# Tuning a minibinder against a DUF6036 protein

A glutamine near the N-terminus of the target, a bacterial DUF6036 domain-containing protein, stood out from its leucine neighbors by hydrogen bonding to the backbone of a 74-residue minibinder. All structures and binding effects described here were computed, and none was tested experimentally.

Target: MLLQKLDTVIELLTDLRAAGCISGFTLIGGLAVSTWSTPRATRDIDLLVLVDTDKLQQIVTAFCDAGLHAELRRGDYNDPVPYLIRADAVDILVATRAYEAEAIRQSINVAAVAGKTVPVASPEFLIVLKLKAGGPQDLLDVQELLASGLVNRELLAELTARYKVQLTT

Starting binder: SEENMTPEERKKVRRLAEETLDILVKYDEKEAAKELDKLFKENGVDKKLLRKIKRFLNRKYVFGHIAVQFLDRM

Predicted structure:
Amino acid sequence: MLLQKLDTVIELLTDLRAAGCISGFTLIGGLAVSTWSTPRATRDIDLLVLVDTDKLQQIVTAFCDAGLHAELRRGDYNDPVPYLIRADAVDILVATRAYEAEAIRQSINVAAVAGKTVPVASPEFLIVLKLKAGGPQDLLDVQELLASGLVNRELLAELTARYKVQLTT
Amino acid sequence: SEENMTPEERKKVRRLAEETLDILVKYDEKEAAKELDKLFKENGVDKKLLRKIKRFLNRKYVFGHIAVQFLDRM
Repeated sequence: MLLQKLDTVIELLTDLRAAGCISGFTLIGGLAVSTWSTPRATRDIDLLVLVDTDKLQQIVTAFCDAGLHAELRRGDYNDPVPYLIRADAVDILVATRAYEAEAIRQSINVAAVAGKTVPVASPEFLIVLKLKAGGPQDLLDVQELLASGLVNRELLAELTARYKVQLTT
Repeated sequence: SEENMTPEERKKVRRLAEETLDILVKYDEKEAAKELDKLFKENGVDKKLLRKIKRFLNRKYVFGHIAVQFLDRM
């Protein structure tokens, strides 16, 4: 079940962070958007992790030891970025850009299950990430986040200027 | 809306929402459905209360909509 898989993944990443194997992680993508706005159906779990590339295999090993089918995958064949750890319906992107690392550092802890929290990318950083991706669903997600009333518009203006993205109408 | 709930009803809705999440983490789909049917029957969960539980899940928990999708398939 997706929820059991999510709980296992969050626990693994939390343990790896406590052990110093990763610097941090955050929930992104559709689940993160649903946290701040009107929930929508999603089957995928998207995470962003800050980690040195020489430690990526330790993450894969930890996932496999927990019974998840995990493997390292590169992005596009000509993309100099990123490494993607894929475990069934869970995609873990490795943070390589400044705005990705900062999205992790500025993440907000949100209730997940029974006394547990998960770091979630802030509404402002989700908008930056979605504008960088620029697909049709990404732009719809930006509009949902803006409509939520949770976006600090002054901060968003600073981030869009800093990371060279533009809000479209 | 949740504004129409007594403090006692709000506490019950929260408890049942949290127990729903715990069941969904612990059990495979078949067993989770059986455990949820038992939980809801034992607590007198009708359609109105179930809608309040689903709303609470969606608003308070990052994974609440996954739980609601499961409940909708039951």

Each binder mutant was compared with the reference, the best design up to that point.

## 1. Tyr61Trp

With Tyr61Trp, the binder was predicted to bind about equally well. Its loop residue Tyr61 rested on target Ala111, and the larger indole also reached Ala112 and Val113. The wider coverage brought no evident benefit, so tyrosine stayed.

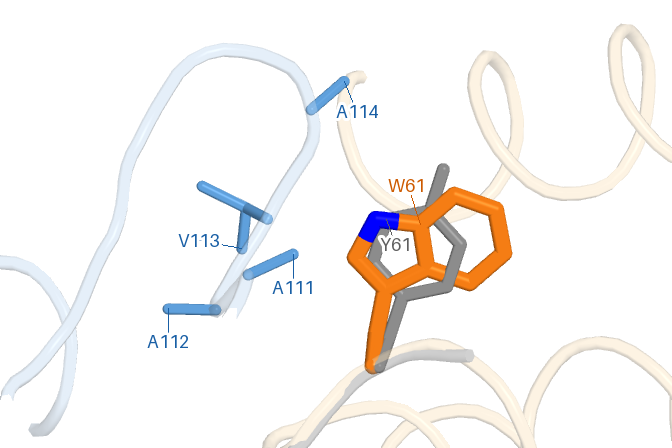
Tyr61Trp, with the old side chain gray, the new one orange, and target Ala111 through Ala114 blue. These views use one predicted model apiece and draw its polar contacts as dashes; the discussion ignores those that don't recur across predictions.

## 2. Leu21Met

The Leu21Met substitution was essentially neutral for predicted affinity. In binder helix 1, leucine only grazed target Leu3 and Ala112. Methionine extended toward Val113 and Ala114 on the target but touched them just as lightly, and was not kept.

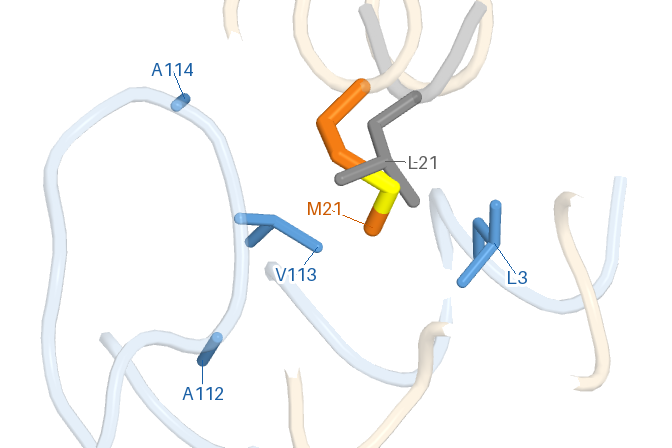
Leu21Met beside target Leu3, Ala112, Val113 and Ala114.

## 3. Asp28Asn/Phe63Ala

Think of Asp28Asn/Phe63Ala as a large upgrade to modeled binding. In binder helix 4, Phe63 had lain against target Leu3, Leu6 and Ala112, whereas alanine made only glancing contacts. Asp28Asn removed a negative charge from a binder loop near target Gln4.

New hydrogen bonds joined the binder's Leu24 backbone to target Gln4, and binder His65 to the target's Arg40 backbone. The binder may have settled into a better position, although neither mutation could be credited alone. This mutant became the reference.

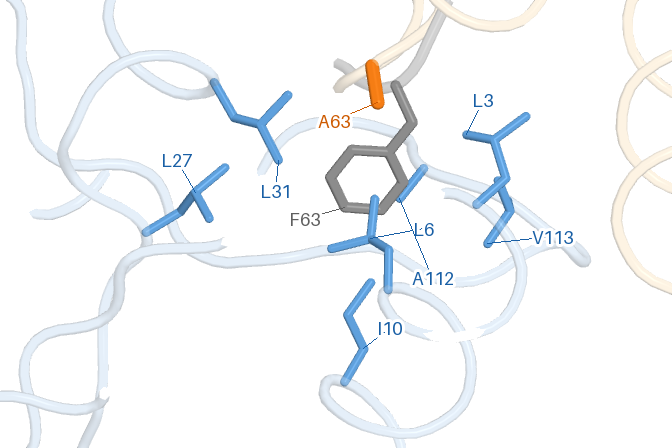
Phe63Ala among target Leu3, Leu6, Leu31 and Ala112.

## 4. Lys60Trp

The computed binding call for Lys60Trp was a large loss. In binder helix 3, lysine skimmed target Val110 and Ala111, and tryptophan skimmed only Ala111. Binder Val25 lost contact with target Val113, and binder His65 lost its hydrogen bond. The bulky ring may have unsettled the interface while adding little of its own.

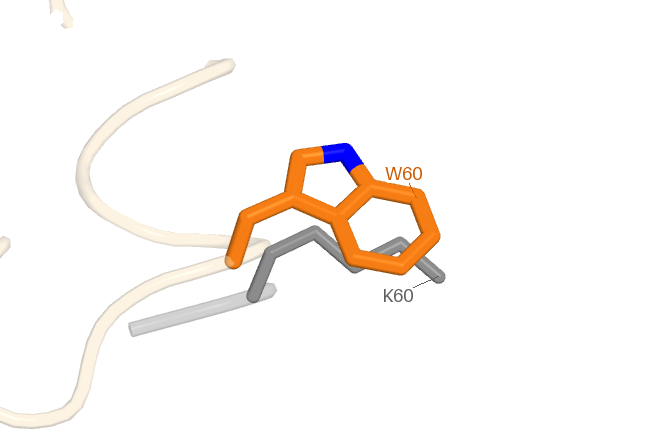
Lys60Trp, with no target residue near enough to draw.

## 5. Val25Thr

With Val25Thr, the binder was expected to bind worse. This helix 1 position kept its backbone hydrogen bond to target Gln4 and its contact with Val113, but exchanged target Asp7 for Leu3. Because threonine resembles valine in shape, the cost plausibly came from partly burying a hydroxyl.

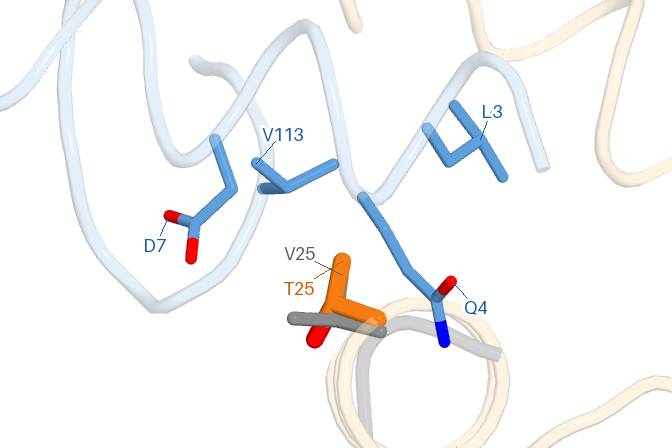
Val25Thr beside target Leu3, Gln4, Asp7 and Val113.

## 6. Phe70Lys

The Phe70Lys substitution sharply reduced predicted affinity. The phenyl ring in binder helix 4 had leaned on target Met1, which lysine scarcely reached. Binder Leu24 also lost its contact with target Met1 and its hydrogen bond to Gln4. A charged side chain probably suited this nonpolar patch poorly.

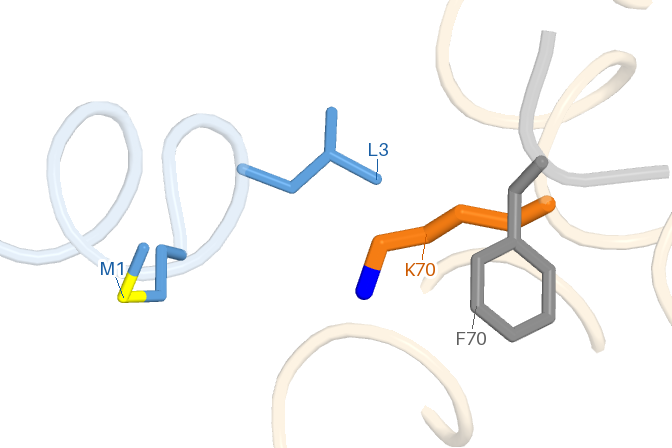
Phe70Lys near target Met1 and Leu3.

## 7. His65Asp

His65Asp amounted to a downgrade in modeled binding. Both side chains reached from binder helix 4 to target Pro39, but only histidine hydrogen bonded to the target's Arg40 backbone. Charged aspartate cannot donate a hydrogen bond and is costly to strip of water, either of which might explain the result.

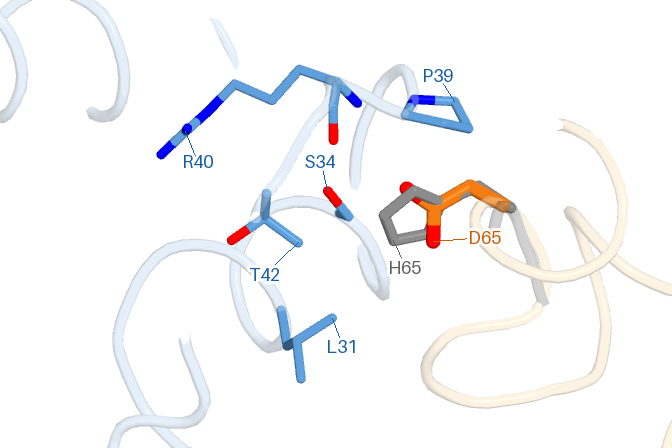
His65Asp beside target Leu31, Ser34, Pro39 and Arg40.

## 8. Tyr61Leu/Ile66Tyr

The prediction for Tyr61Leu/Ile66Tyr was a large loss of binding. Binder Leu61 still met target Ala111. In helix 4, Tyr66 retained isoleucine's contacts with target Leu2 and Leu3, added Leu31 and Thr42, and hydrogen bonded to the Thr42 backbone. However, binder Phe70 left target Met1. The larger residue may have displaced the helix, but the two mutations were not separated.

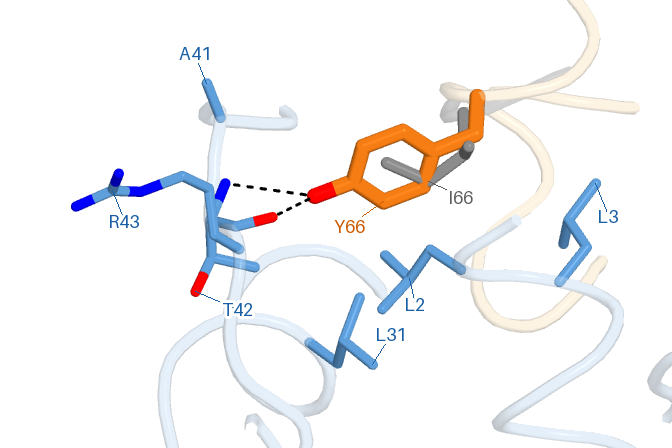
Ile66Tyr among target Leu2, Leu3, Leu31 and Thr42.

## 9. Ala63Gly/His65Gln

With Ala63Gly/His65Gln, the binder was predicted to bind worse. Glycine, like alanine, only brushed the target's leucines. Glutamine kept target Pro39 and added Leu31 and Ser34, but lacked the bond to the Arg40 backbone, and binder Phe70 slipped off target Met1. These losses, or glycine's tendency to loosen helices, could have contributed.

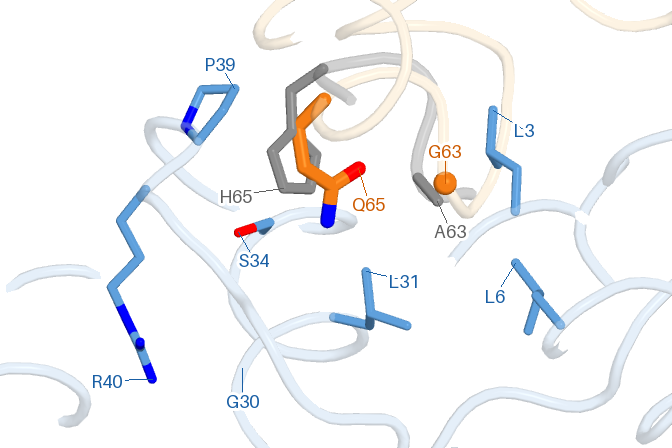
Ala63Gly/His65Gln with target Leu3, Leu6, Leu31, Ser34, Pro39 and Arg40.

## 10. Leu24Val/Tyr27His

The Leu24Val/Tyr27His substitutions greatly reduced computed affinity. In binder helix 1, valine still met target Met1 and Leu3, but its backbone no longer bonded to Gln4. Binder loop position 27 kept its own backbone bond to that glutamine, while binder His65 lost its bond to target Arg40. Valine's weaker helix preference was a possible cause, though the new histidine could not be excluded.

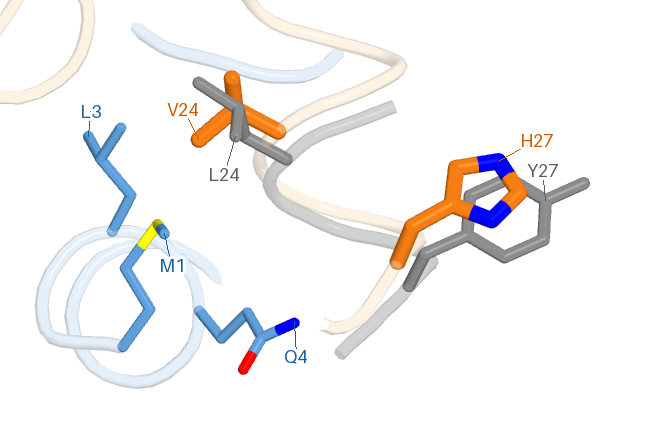
Leu24Val/Tyr27His beside target Met1, Leu3 and Gln4.

## 11. Ala63Leu/Ile66Tyr

Think of Ala63Leu/Ile66Tyr as a severe downgrade to predicted binding. Binder Leu63 nestled against target Leu2, Leu3, Leu6 and Leu31, where alanine had made little contact, while position 66 kept only target Leu3. Binder Leu24 and Phe70 both left target Met1, and Leu24 lost its bond to target Gln4. Both mutants containing Tyr66 thus fared badly, suggesting, without proving, that its ring was too large.

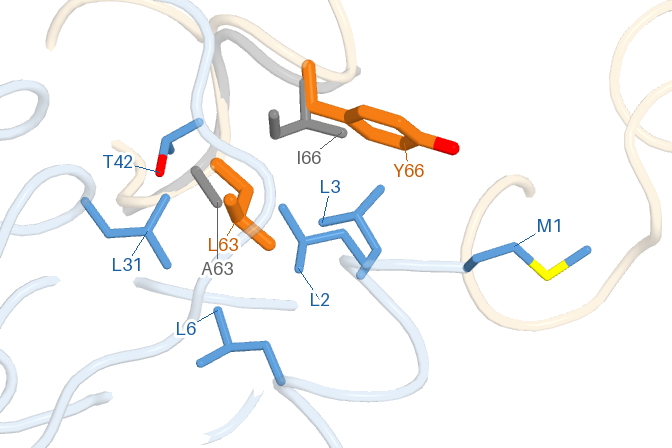
Ala63Leu/Ile66Tyr among target Met1, Leu2, Leu3, Leu6 and Leu31.

## 12. Val25Leu

The computed binding call for Val25Leu was a gain. Leucine preserved the backbone bond to target Gln4 and the contact with Asp7, while trading target Val113 for Leu3. Binder Tyr61 gained target Val113 and Ala114, and binder Ala63 closed on target Leu3. Longer nonpolar reach and a stronger helix preference may have outweighed the loss of binder His65's hydrogen bond and binder Phe70's contact with target Met1. This mutant became the reference.

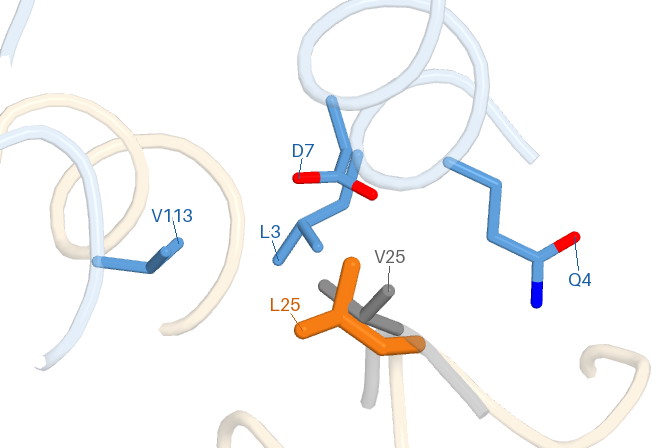
Val25Leu beside target Leu3, Gln4, Asp7 and Val113.

## 13. Gln69Glu

With Gln69Glu, the binder was expected to bind far worse. Glutamine in binder helix 4 had rested on target Ala41 and hydrogen bonded to the Thr42 backbone. Glutamate lost the bond and most of the contact. Their shapes are similar, so replacing a neutral hydrogen bond donor with a charged acceptor was the likely cause.

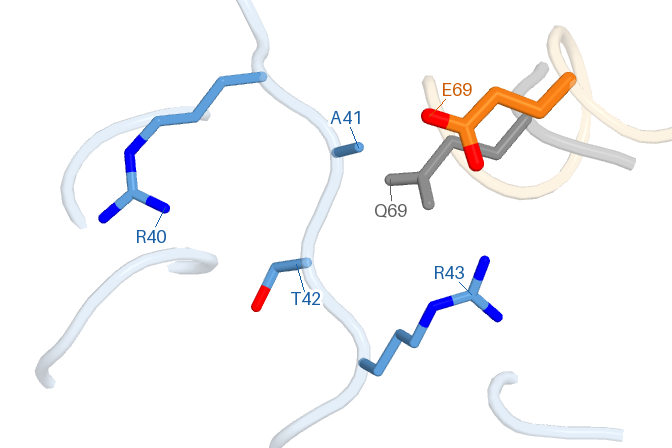
Gln69Glu beside target Arg40, Ala41, Thr42 and Arg43.

## 14. Ala63Tyr

The Ala63Tyr substitution enhanced predicted affinity. Alanine had contacted target Leu3 and shared a backbone hydrogen bond with Ala112. Tyrosine kept both, spread across target Leu6, Asp7, Ala112 and Val113, and hydrogen bonded to Asp7.

An aromatic ring therefore fitted here, and the earlier gain from Asp28Asn/Phe63Ala did not establish a need for a small residue. Tyrosine's hydroxyl, which phenylalanine lacks, probably suited a nonpolar pocket edged by a carboxylate. This mutant became the reference.

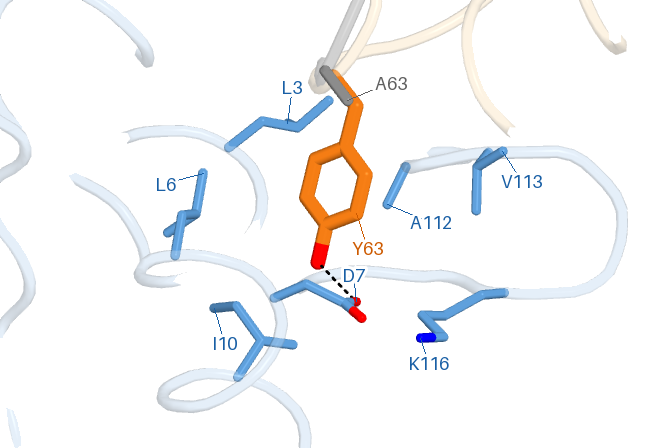
Ala63Tyr among target Leu3, Leu6, Asp7, Ala112 and Val113.

## 15. Val62Leu/Tyr63Met

Val62Leu/Tyr63Met amounted to a downgrade in modeled binding. In binder helix 4, leucine kept valine's contacts with target Leu31, Val110 and Val118 and added target Leu27. Methionine covered the same residues as tyrosine but lacked the hydrogen bond to target Asp7. That missing bond was a reasonable explanation, although crowding by leucine remained possible. Neither mutation was kept.

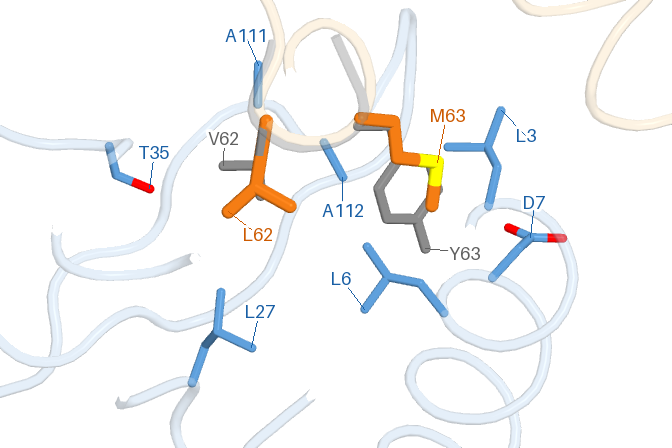
Val62Leu/Tyr63Met with target Leu3, Leu6, Asp7, Leu27, Ala111 and Ala112.

## What the target favored

The best design carried Val25Leu/Asp28Asn/Phe63Tyr relative to the start. It was predicted to bind far better, with a confidently modeled interface.

Final binder: SEENMTPEERKKVRRLAEETLDILLKYNEKEAAKELDKLFKENGVDKKLLRKIKRFLNRKYVYGHIAVQFLDRM

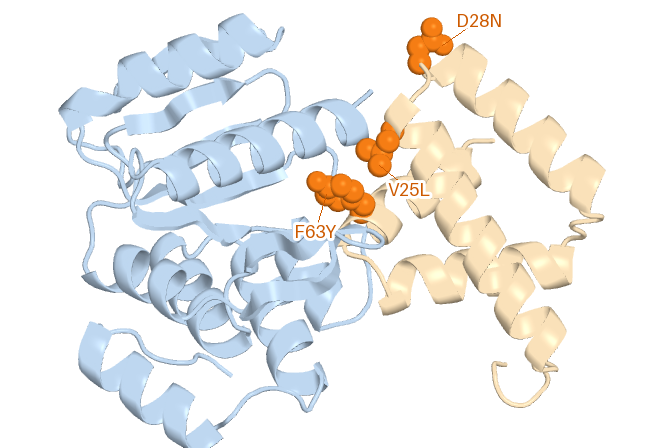
The final complex, with the target pale blue, the binder pale orange, and the Val25Leu/Asp28Asn/Phe63Tyr side chains as orange spheres.

The predictions favored nonpolar packing supported by well-placed hydrogen bonds. In and just after binder helix 1, leucines at 24 and 25 covered target Met1 and Leu3, while the backbone at 24, 25 and 27 engaged target Gln4. Neutral asparagine at binder position 28 accompanied a large gain but was never tried alone.

In binder helix 4, the preferred pattern was compact hydrophobic residues at 62 and 66, tyrosine at 63 to reach target Asp7, and histidine at 65 beside target Pro39. A neutral amide at binder position 69 met the target's Thr42 backbone, and phenylalanine at 70 lay against target Met1.

The models argued against acids at binder positions 65 and 69, lysine at 70, threonine at 25, tryptophan at 60 and, less certainly, tyrosine at 66. Larger or longer side chains at 61 and 21 made little difference, so added contact alone was a poor guide to predicted affinity.